Substitutions in a minibinder against a GIY-YIG domain-containing protein

The target was a GIY-YIG domain-containing protein.

Target sequence: MSEQTSIWFLYVIRTAKQSLYTGITTDVQRRLRQHQNNKGAKHLKGHQDLKVVYQVKVGGRSLALKLEYRIKHLSKKDKEALIIQSPDLNNLLKLLDK

Starting binder sequence: QEERISIRDIKRVLAELSRGSPDPRIRELARRYLEFFNTYYGDDESISLSEFRRLFAFNPRLRRLVLRRARRARRRRRQQ

All structures and binding changes described here were predicted by computation rather than observed.

The first variant combined Tyr41→Asp and Phe58→Pro, both in binder loops, with Leu55→Arg in helix 3. The starting design, the current lead by default, had no reliable placement on the target, so the old residues had no assignable contacts. Predicted binding moved downward. The variant also lacked a dependable pose, leaving the drop unexplained, and was set aside.

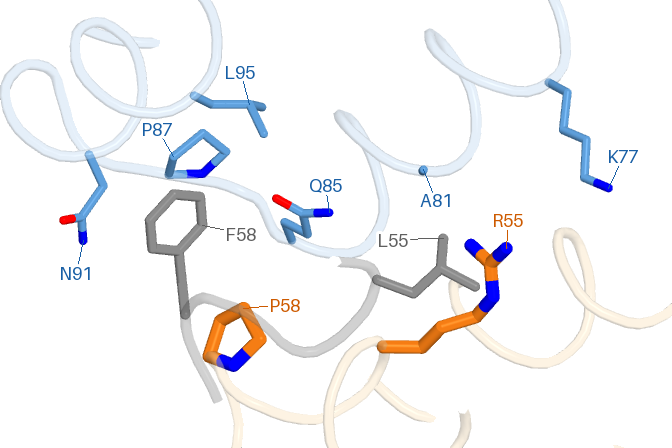
Phe58→Pro and Leu55→Arg near target Ala81, Gln85 and Pro87, with old side chains gray, new ones orange and target residues blue. Here and below, any dashes link polar atoms that lie close in one sampled model; the description keeps to bonds found in a majority of the models.

Arg74→Glu reversed a charge in binder helix 4, where no contacts could be assigned. With this substitution, predicted binding held steady. The placement remained uncertain, and the starting design stayed the current lead.

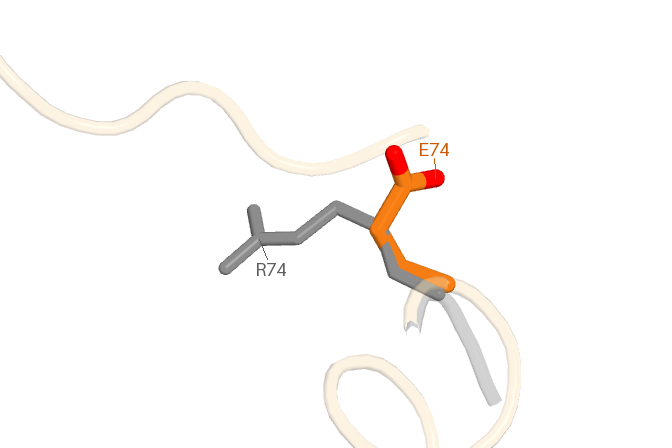
Arg74→Glu, with no target residue near enough to draw.

Leu55→Ile changed the branching of a hydrophobic side chain, again with no known partners. The mutant was expected to bind more avidly than the current lead, and replaced it. The binder now had a credible pose, in which Ile55 only grazed target Gln85. So light a contact does not explain the gain.

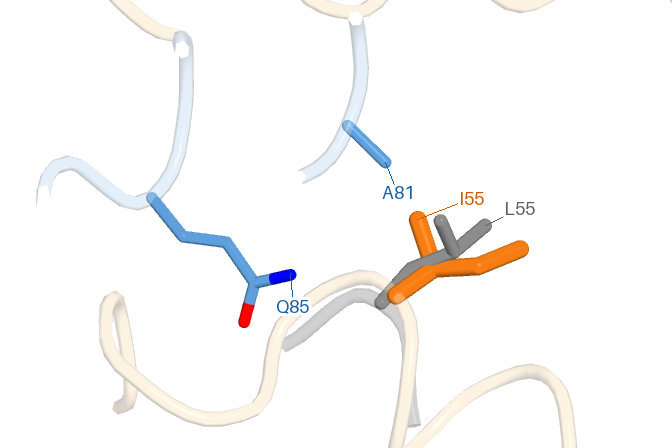
Leu55→Ile beside target Ala81 and Gln85.

Arg32→Lys and Tyr33→Ser altered helix 2 residues that rested on target Ile84, while Phe56→Arg altered a helix 3 residue that brushed target Gln85. Predicted binding went sharply downward. The pose became unreliable and the variant was dropped. Serine cannot cover an isoleucine as an aromatic ring can, which may have mattered, though the three effects could not be separated.

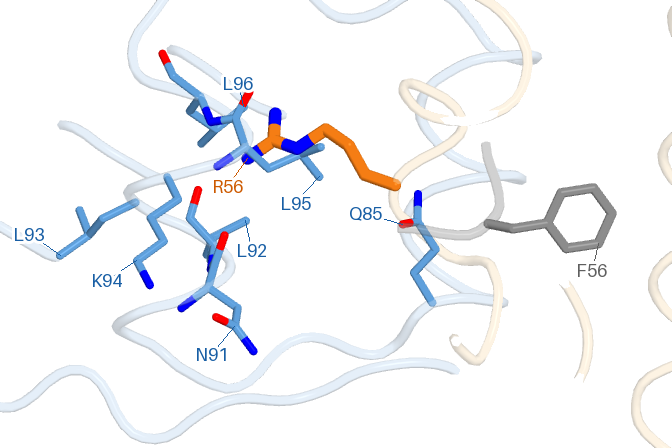
Phe56→Arg laid onto the earlier design's pose, near target Gln85, Asn91 and Leu95.

Next came Tyr41→His, Ile55→Leu and Phe58→Tyr. Binder Tyr41 lay against target Lys77, Ile55 skimmed Gln85, and Phe58 packed against target Gln85, Pro87, Asn91 and Leu95, with a backbone hydrogen bond to Gln85. With these substitutions, predicted binding weakened, and none was kept. His41 hardly reached Lys77, Leu55 lightly touched target Ala81 and Gln85, and Tyr58 lost Leu95 and the hydrogen bond. Binder Ala57 also lost its backbone bond to Gln85, although Asn59 gained one to the backbone of target Ile84. Poorer packing by the more polar rings may have contributed.

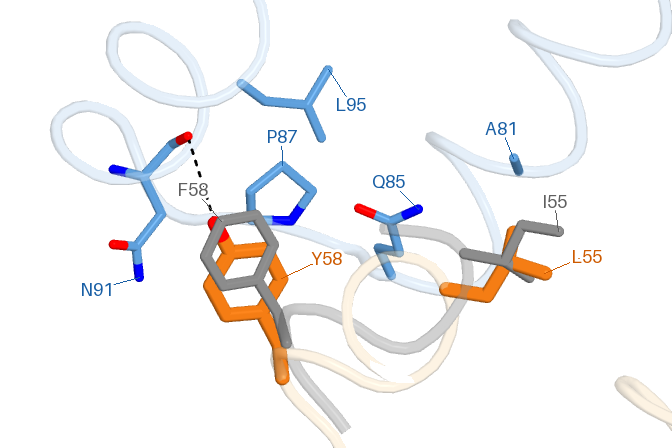
Phe58→Tyr and Ile55→Leu near target Ala81, Gln85, Pro87, Asn91 and Leu95.

Asp9→Ala removed a charge from helix 1, at a position with no lasting target contact. The mutant was expected to bind about as well as the current lead, which stayed in place. Ala9 made no steady contact either, consistent with a site outside the interface.

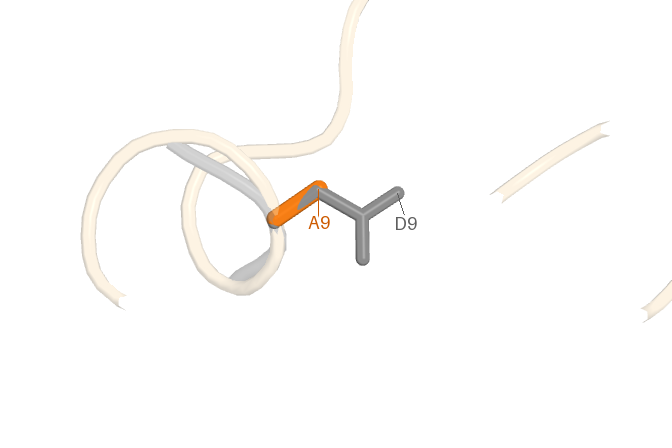
Asp9→Ala, with no target residue within drawing range.

Arg32→Glu, Ile55→Val and Phe58→Pro changed the residues that met, respectively, target Ile84, the edge of Gln85, and the patch from Gln85 to Leu95. The predicted direction for binding was steeply downward. No trustworthy pose remained, and the variant was discarded. Proline has neither an aromatic ring nor a backbone NH, so it was a plausible cause, but the charge reversal and smaller valine could also have hurt.

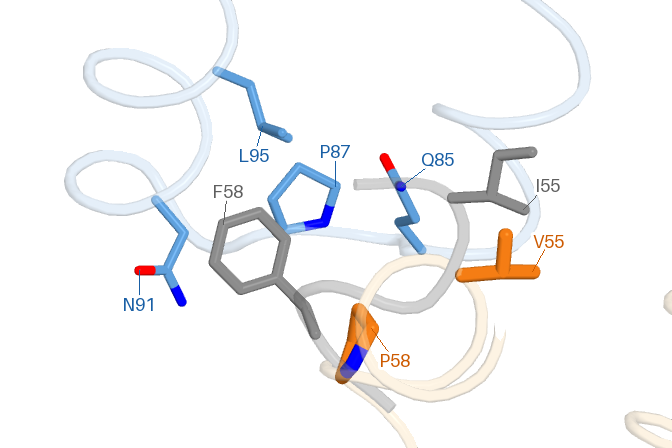
Phe58→Pro and Ile55→Val near target Gln85, Pro87, Asn91 and Leu95.

Ile55→Lys put a positive charge where isoleucine had just touched target Gln85. With it, predicted binding weakened, so isoleucine stayed. Lys55 formed a salt bridge with target Asp78, but exposed ion pairs often contribute little, because water already solvates both partners well. This one apparently did not make up for losing a hydrophobic side chain.

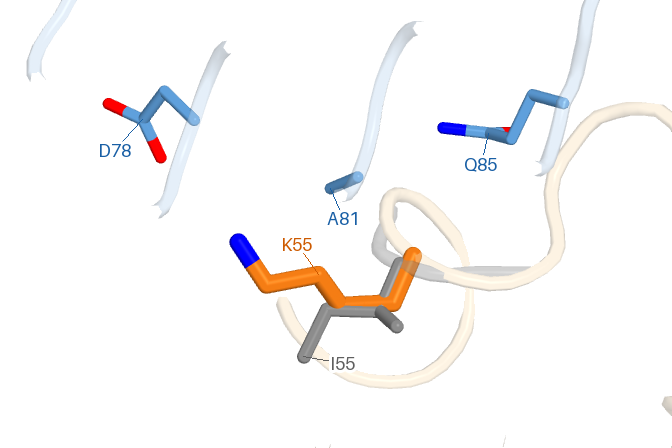
Ile55→Lys beside target Asp78, Ala81 and Gln85.

Leu62→Ile changed a helix 4 residue that had no sustained contact with the target. The mutant was expected to bind far more avidly, and became the current lead. Ile62 also stayed clear of the target, but the preceding binder loop shifted. Ala57 traded its backbone bond to target Gln85 for packing, Phe58 lost its contacts with Gln85, and Asn59 bonded to the backbone of target Ile84. The benefit was probably indirect, perhaps through how the binder held this loop.

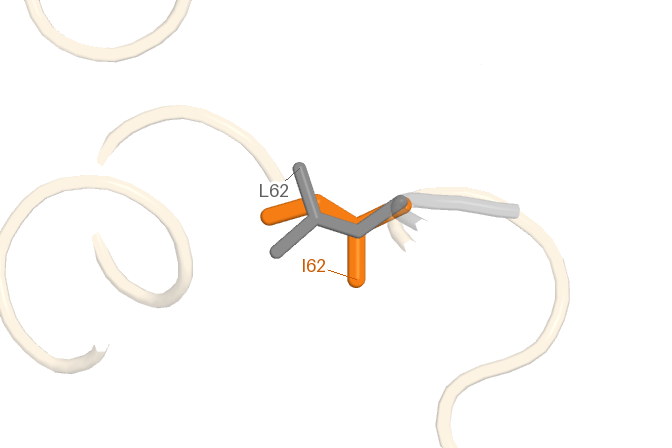
Leu62→Ile, with no target residue close enough to show.

Tyr40→Arg, Ile55→Phe and Phe58→Ile were tried together. Tyr40, in helix 2, lay across target Lys76, Lys77 and Glu80. Ile55 now made a backbone hydrogen bond to target Gln85, and Phe58 rested on target Pro87, Asn91 and Leu95. Predicted binding turned strongly downward. The variant had no convincing pose and was not kept. Placing arginine beside two lysines and removing the ring at 58 were both possible causes, but neither was isolated.

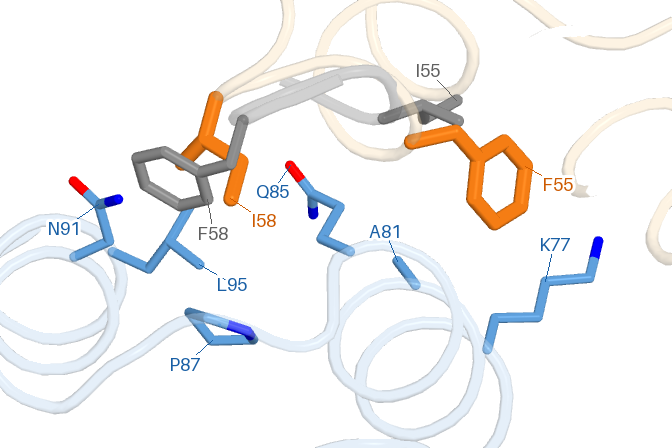
Phe58→Ile and Ile55→Phe near target Lys77, Ala81, Gln85, Pro87 and Leu95.

Tyr33→Trp, Phe36→Trp and Tyr40→Asn all fell in helix 2. Tyr33 touched target Ile84, Phe36 covered target Lys77, Glu80, Ala81 and Ile84, and Tyr40 spanned Lys76, Lys77 and Glu80. With all three, predicted binding held steady, and the current lead was retained. Trp33 additionally reached target Ala81 and Gln85, and Trp36 added a hydrogen bond to the Lys77 backbone, but Asn40 kept only Lys77. Binder Arg54 and Ala57 lost contacts with Gln85, and Phe58 lost target Pro87. Gains from the larger rings may have offset these losses.

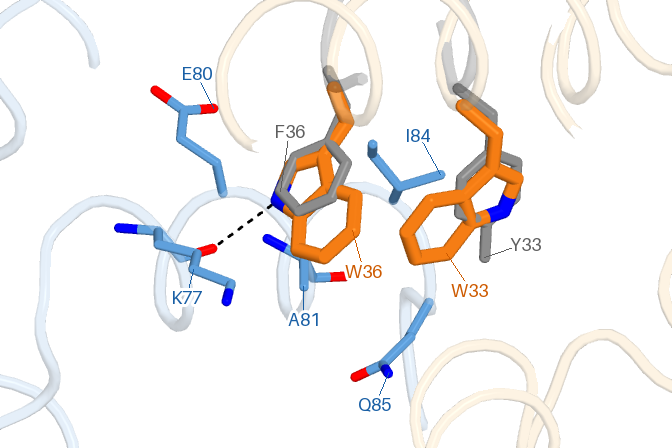
Phe36→Trp and Tyr33→Trp against target Lys77, Glu80, Ala81, Ile84 and Gln85.

Tyr40→His on its own changed the ring lying over target Lys76, Lys77 and Glu80. The mutant was expected to bind far less avidly than the current lead, and was dropped. Like asparagine, histidine reached only Lys77, and binder Ala57 came away from target Gln85. Tyrosine probably suited this site because it was long enough to cover the hydrocarbon stems of these charged side chains. Here there were no added tryptophans that might compensate.

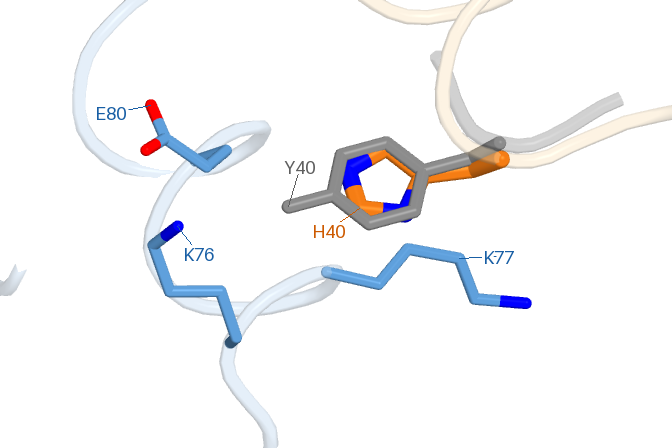
Tyr40→His beside target Lys76, Lys77 and Glu80.

Phe36→Ile replaced the ring packed against target Lys77, Glu80, Ala81 and Ile84 with a branched aliphatic group. Predicted binding headed sharply downward. The binder no longer had a reliable pose, and phenylalanine stayed. Since tryptophan had been accommodated here, the site seemed to need a broad, flat surface, and hydrophobicity alone was not enough.

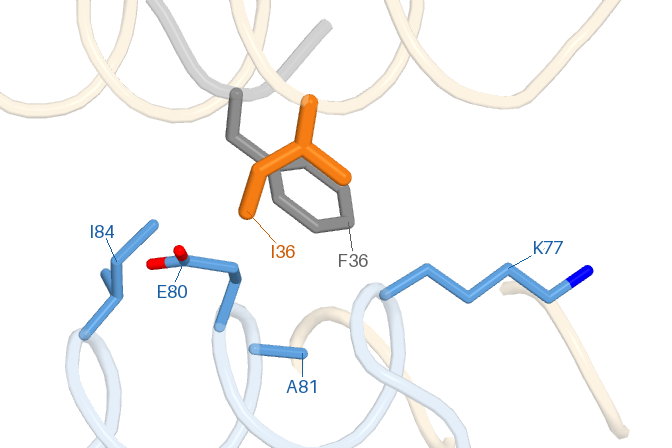
Phe36→Ile near target Lys77, Glu80, Ala81 and Ile84.

Phe36→Glu put an acid in place of that same ring. With it, predicted binding weakened greatly. The pose was again uncertain, and the substitution was rejected. Although target Lys77 offered an opposite charge, glutamate would probably have been repelled by target Glu80 and poorly matched to the nonpolar Ala81 and Ile84.

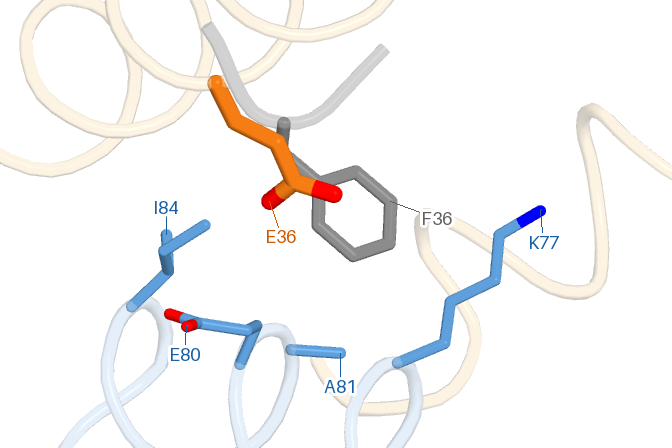
Phe36→Glu near target Lys77, Glu80, Ala81 and Ile84.

Tyr33→Phe, Ile55→Phe and Ala57→Tyr changed residues that respectively packed on target Ile84, bonded through the backbone to target Gln85, and leaned on Gln85 from the loop. The mutant was expected to bind more avidly, and became the current lead. Phe33 covered target Ala81, Ile84 and Gln85. Phe55 kept the backbone bond and added packing on target Lys77 and Ala81, while Tyr57 met target Lys94.

Elsewhere in the binder, Leu29 reached Ile84, Tyr40 hydrogen-bonded to target Lys76, and Arg54 packed against target Asp78. Phe36 left Ala81, and Arg54 and Asn59 lost their bonds to Gln85 and Ile84, respectively. Broader aromatic coverage probably helped, though the credit belonged to the set.

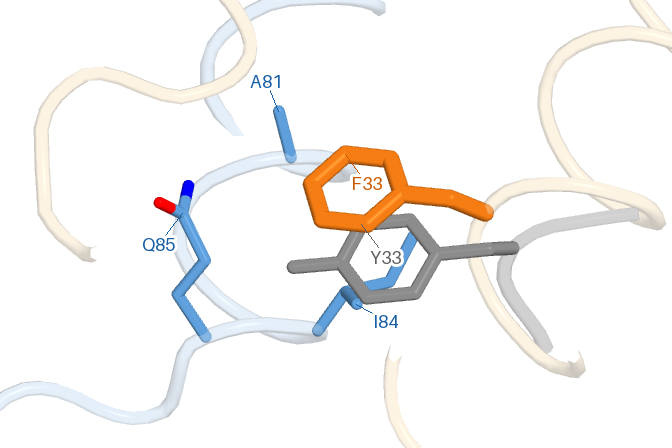
Tyr33→Phe against target Ala81, Ile84 and Gln85.

Leu29→Ile, Phe33→Leu and Tyr57→Arg followed. Leu29, in helix 2, sat on target Ile84, Phe33 on target Ala81, Ile84 and Gln85, and Tyr57 on target Lys94. Predicted binding went far downward, and the current lead stood. Ile29 only skimmed Ile84 and Gln85, Leu33 retained just Ile84, and Arg57 lay against target Leu95 instead. Binder Tyr40 and Tyr41 lost their hydrogen bonds to target Lys76 and Lys77, and Phe55 left Ala81. The interface appeared to have loosened broadly, with no single substitution clearly responsible.

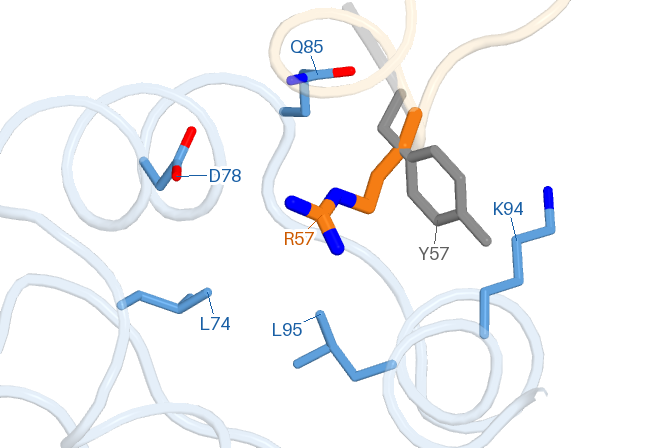
Tyr57→Arg near target Gln85, Lys94 and Leu95.

Phe55→Leu removed the ring that packed on target Lys77 and Ala81, at a residue whose backbone bonded to target Gln85. With leucine, predicted binding held steady, and Phe55 was retained. The backbone bond survived but the packing did not. Binder Tyr41 lost its bond to Lys77, while Asn59 settled against Gln85. The ring at 55 therefore seemed dispensable in this setting.

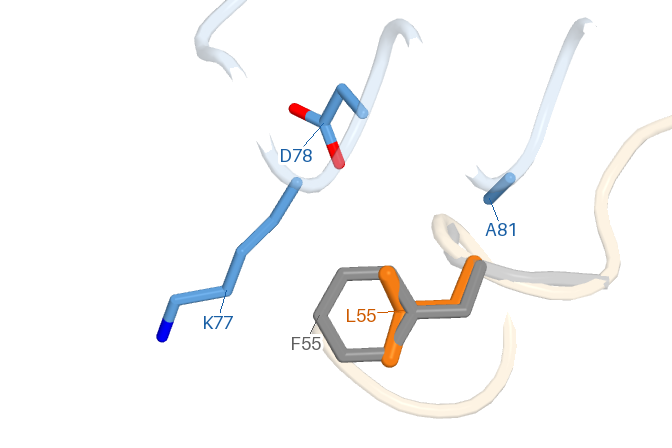
Phe55→Leu near target Lys77, Asp78 and Ala81.

Leu29→Ala, Phe36→Trp and Arg54→Tyr altered the packing of Leu29 on target Ile84, that of Phe36 on target Lys77, Glu80 and Ile84, and the salt bridge from Arg54 in helix 3 to target Asp78. The mutant was expected to bind far less avidly than the current lead. It had no dependable pose and was discarded. Trp36 had been tolerated earlier, which cast suspicion on the shortened residue 29 and the lost charge, although its neighbors now differed.

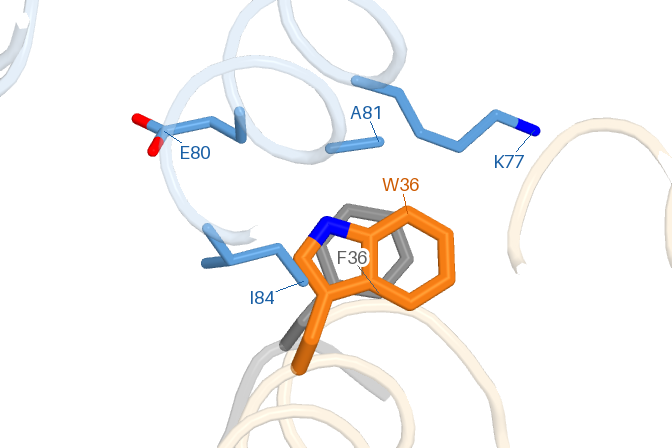
Phe36→Trp near target Lys77, Glu80, Ala81 and Ile84.

The best design overall carried Tyr33→Phe, Leu55→Phe (by way of isoleucine), Ala57→Tyr and Leu62→Ile. It had a confidently modelled interface and was predicted to bind far better than the start.

Final binder sequence: QEERISIRDIKRVLAELSRGSPDPRIRELARRFLEFFNTYYGDDESISLSEFRRFFYFNPRIRRLVLRRARRARRRRRQQ

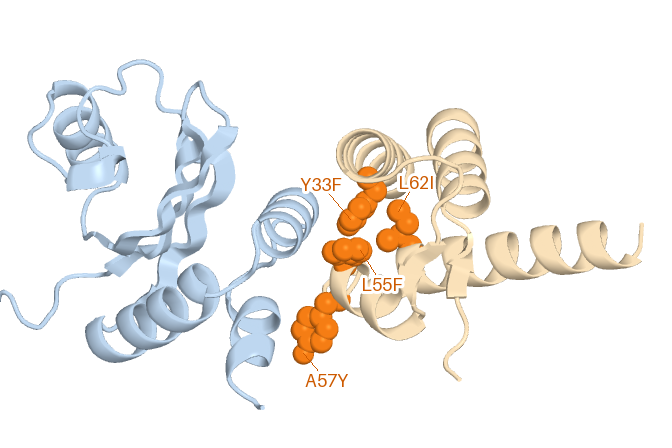
The final complex, with the target pale blue, the binder pale orange and side chains that differ from the start as orange spheres.

The predictions favored a binder that laid aromatic and hydrophobic side chains along the target's helical surface from Lys76 to Gln85. Binder Phe36 and Tyr40 had the clearest support, with a broad ring at 36 and a long one at 40 that could also hydrogen-bond to target Lys76. Binder Leu29, Arg32 and Phe33 gathered around target Ile84, Tyr41 met target Lys77, and Arg54 paired with target Asp78. Binder Phe58 nestled among target Leu82, Gln85, Pro87, Asn91, Leu92 and Leu95, with Tyr57 on target Lys94, and the backbones of binder residues 55, 58 and 59 bonded to Gln85. Apart from 36, 40 and 55, these contact positions were varied only in combinations, if at all, so their individual needs were less certain.

The predictions also favored a hydrophobic residue at binder position 55, where leucine ultimately served about as well as phenylalanine, and isoleucine at 62, away from the target. They disfavored isoleucine or glutamate at 36, histidine at 40, lysine at 55 despite its salt bridge, and combinations that removed the ring at 33 or replaced Phe58.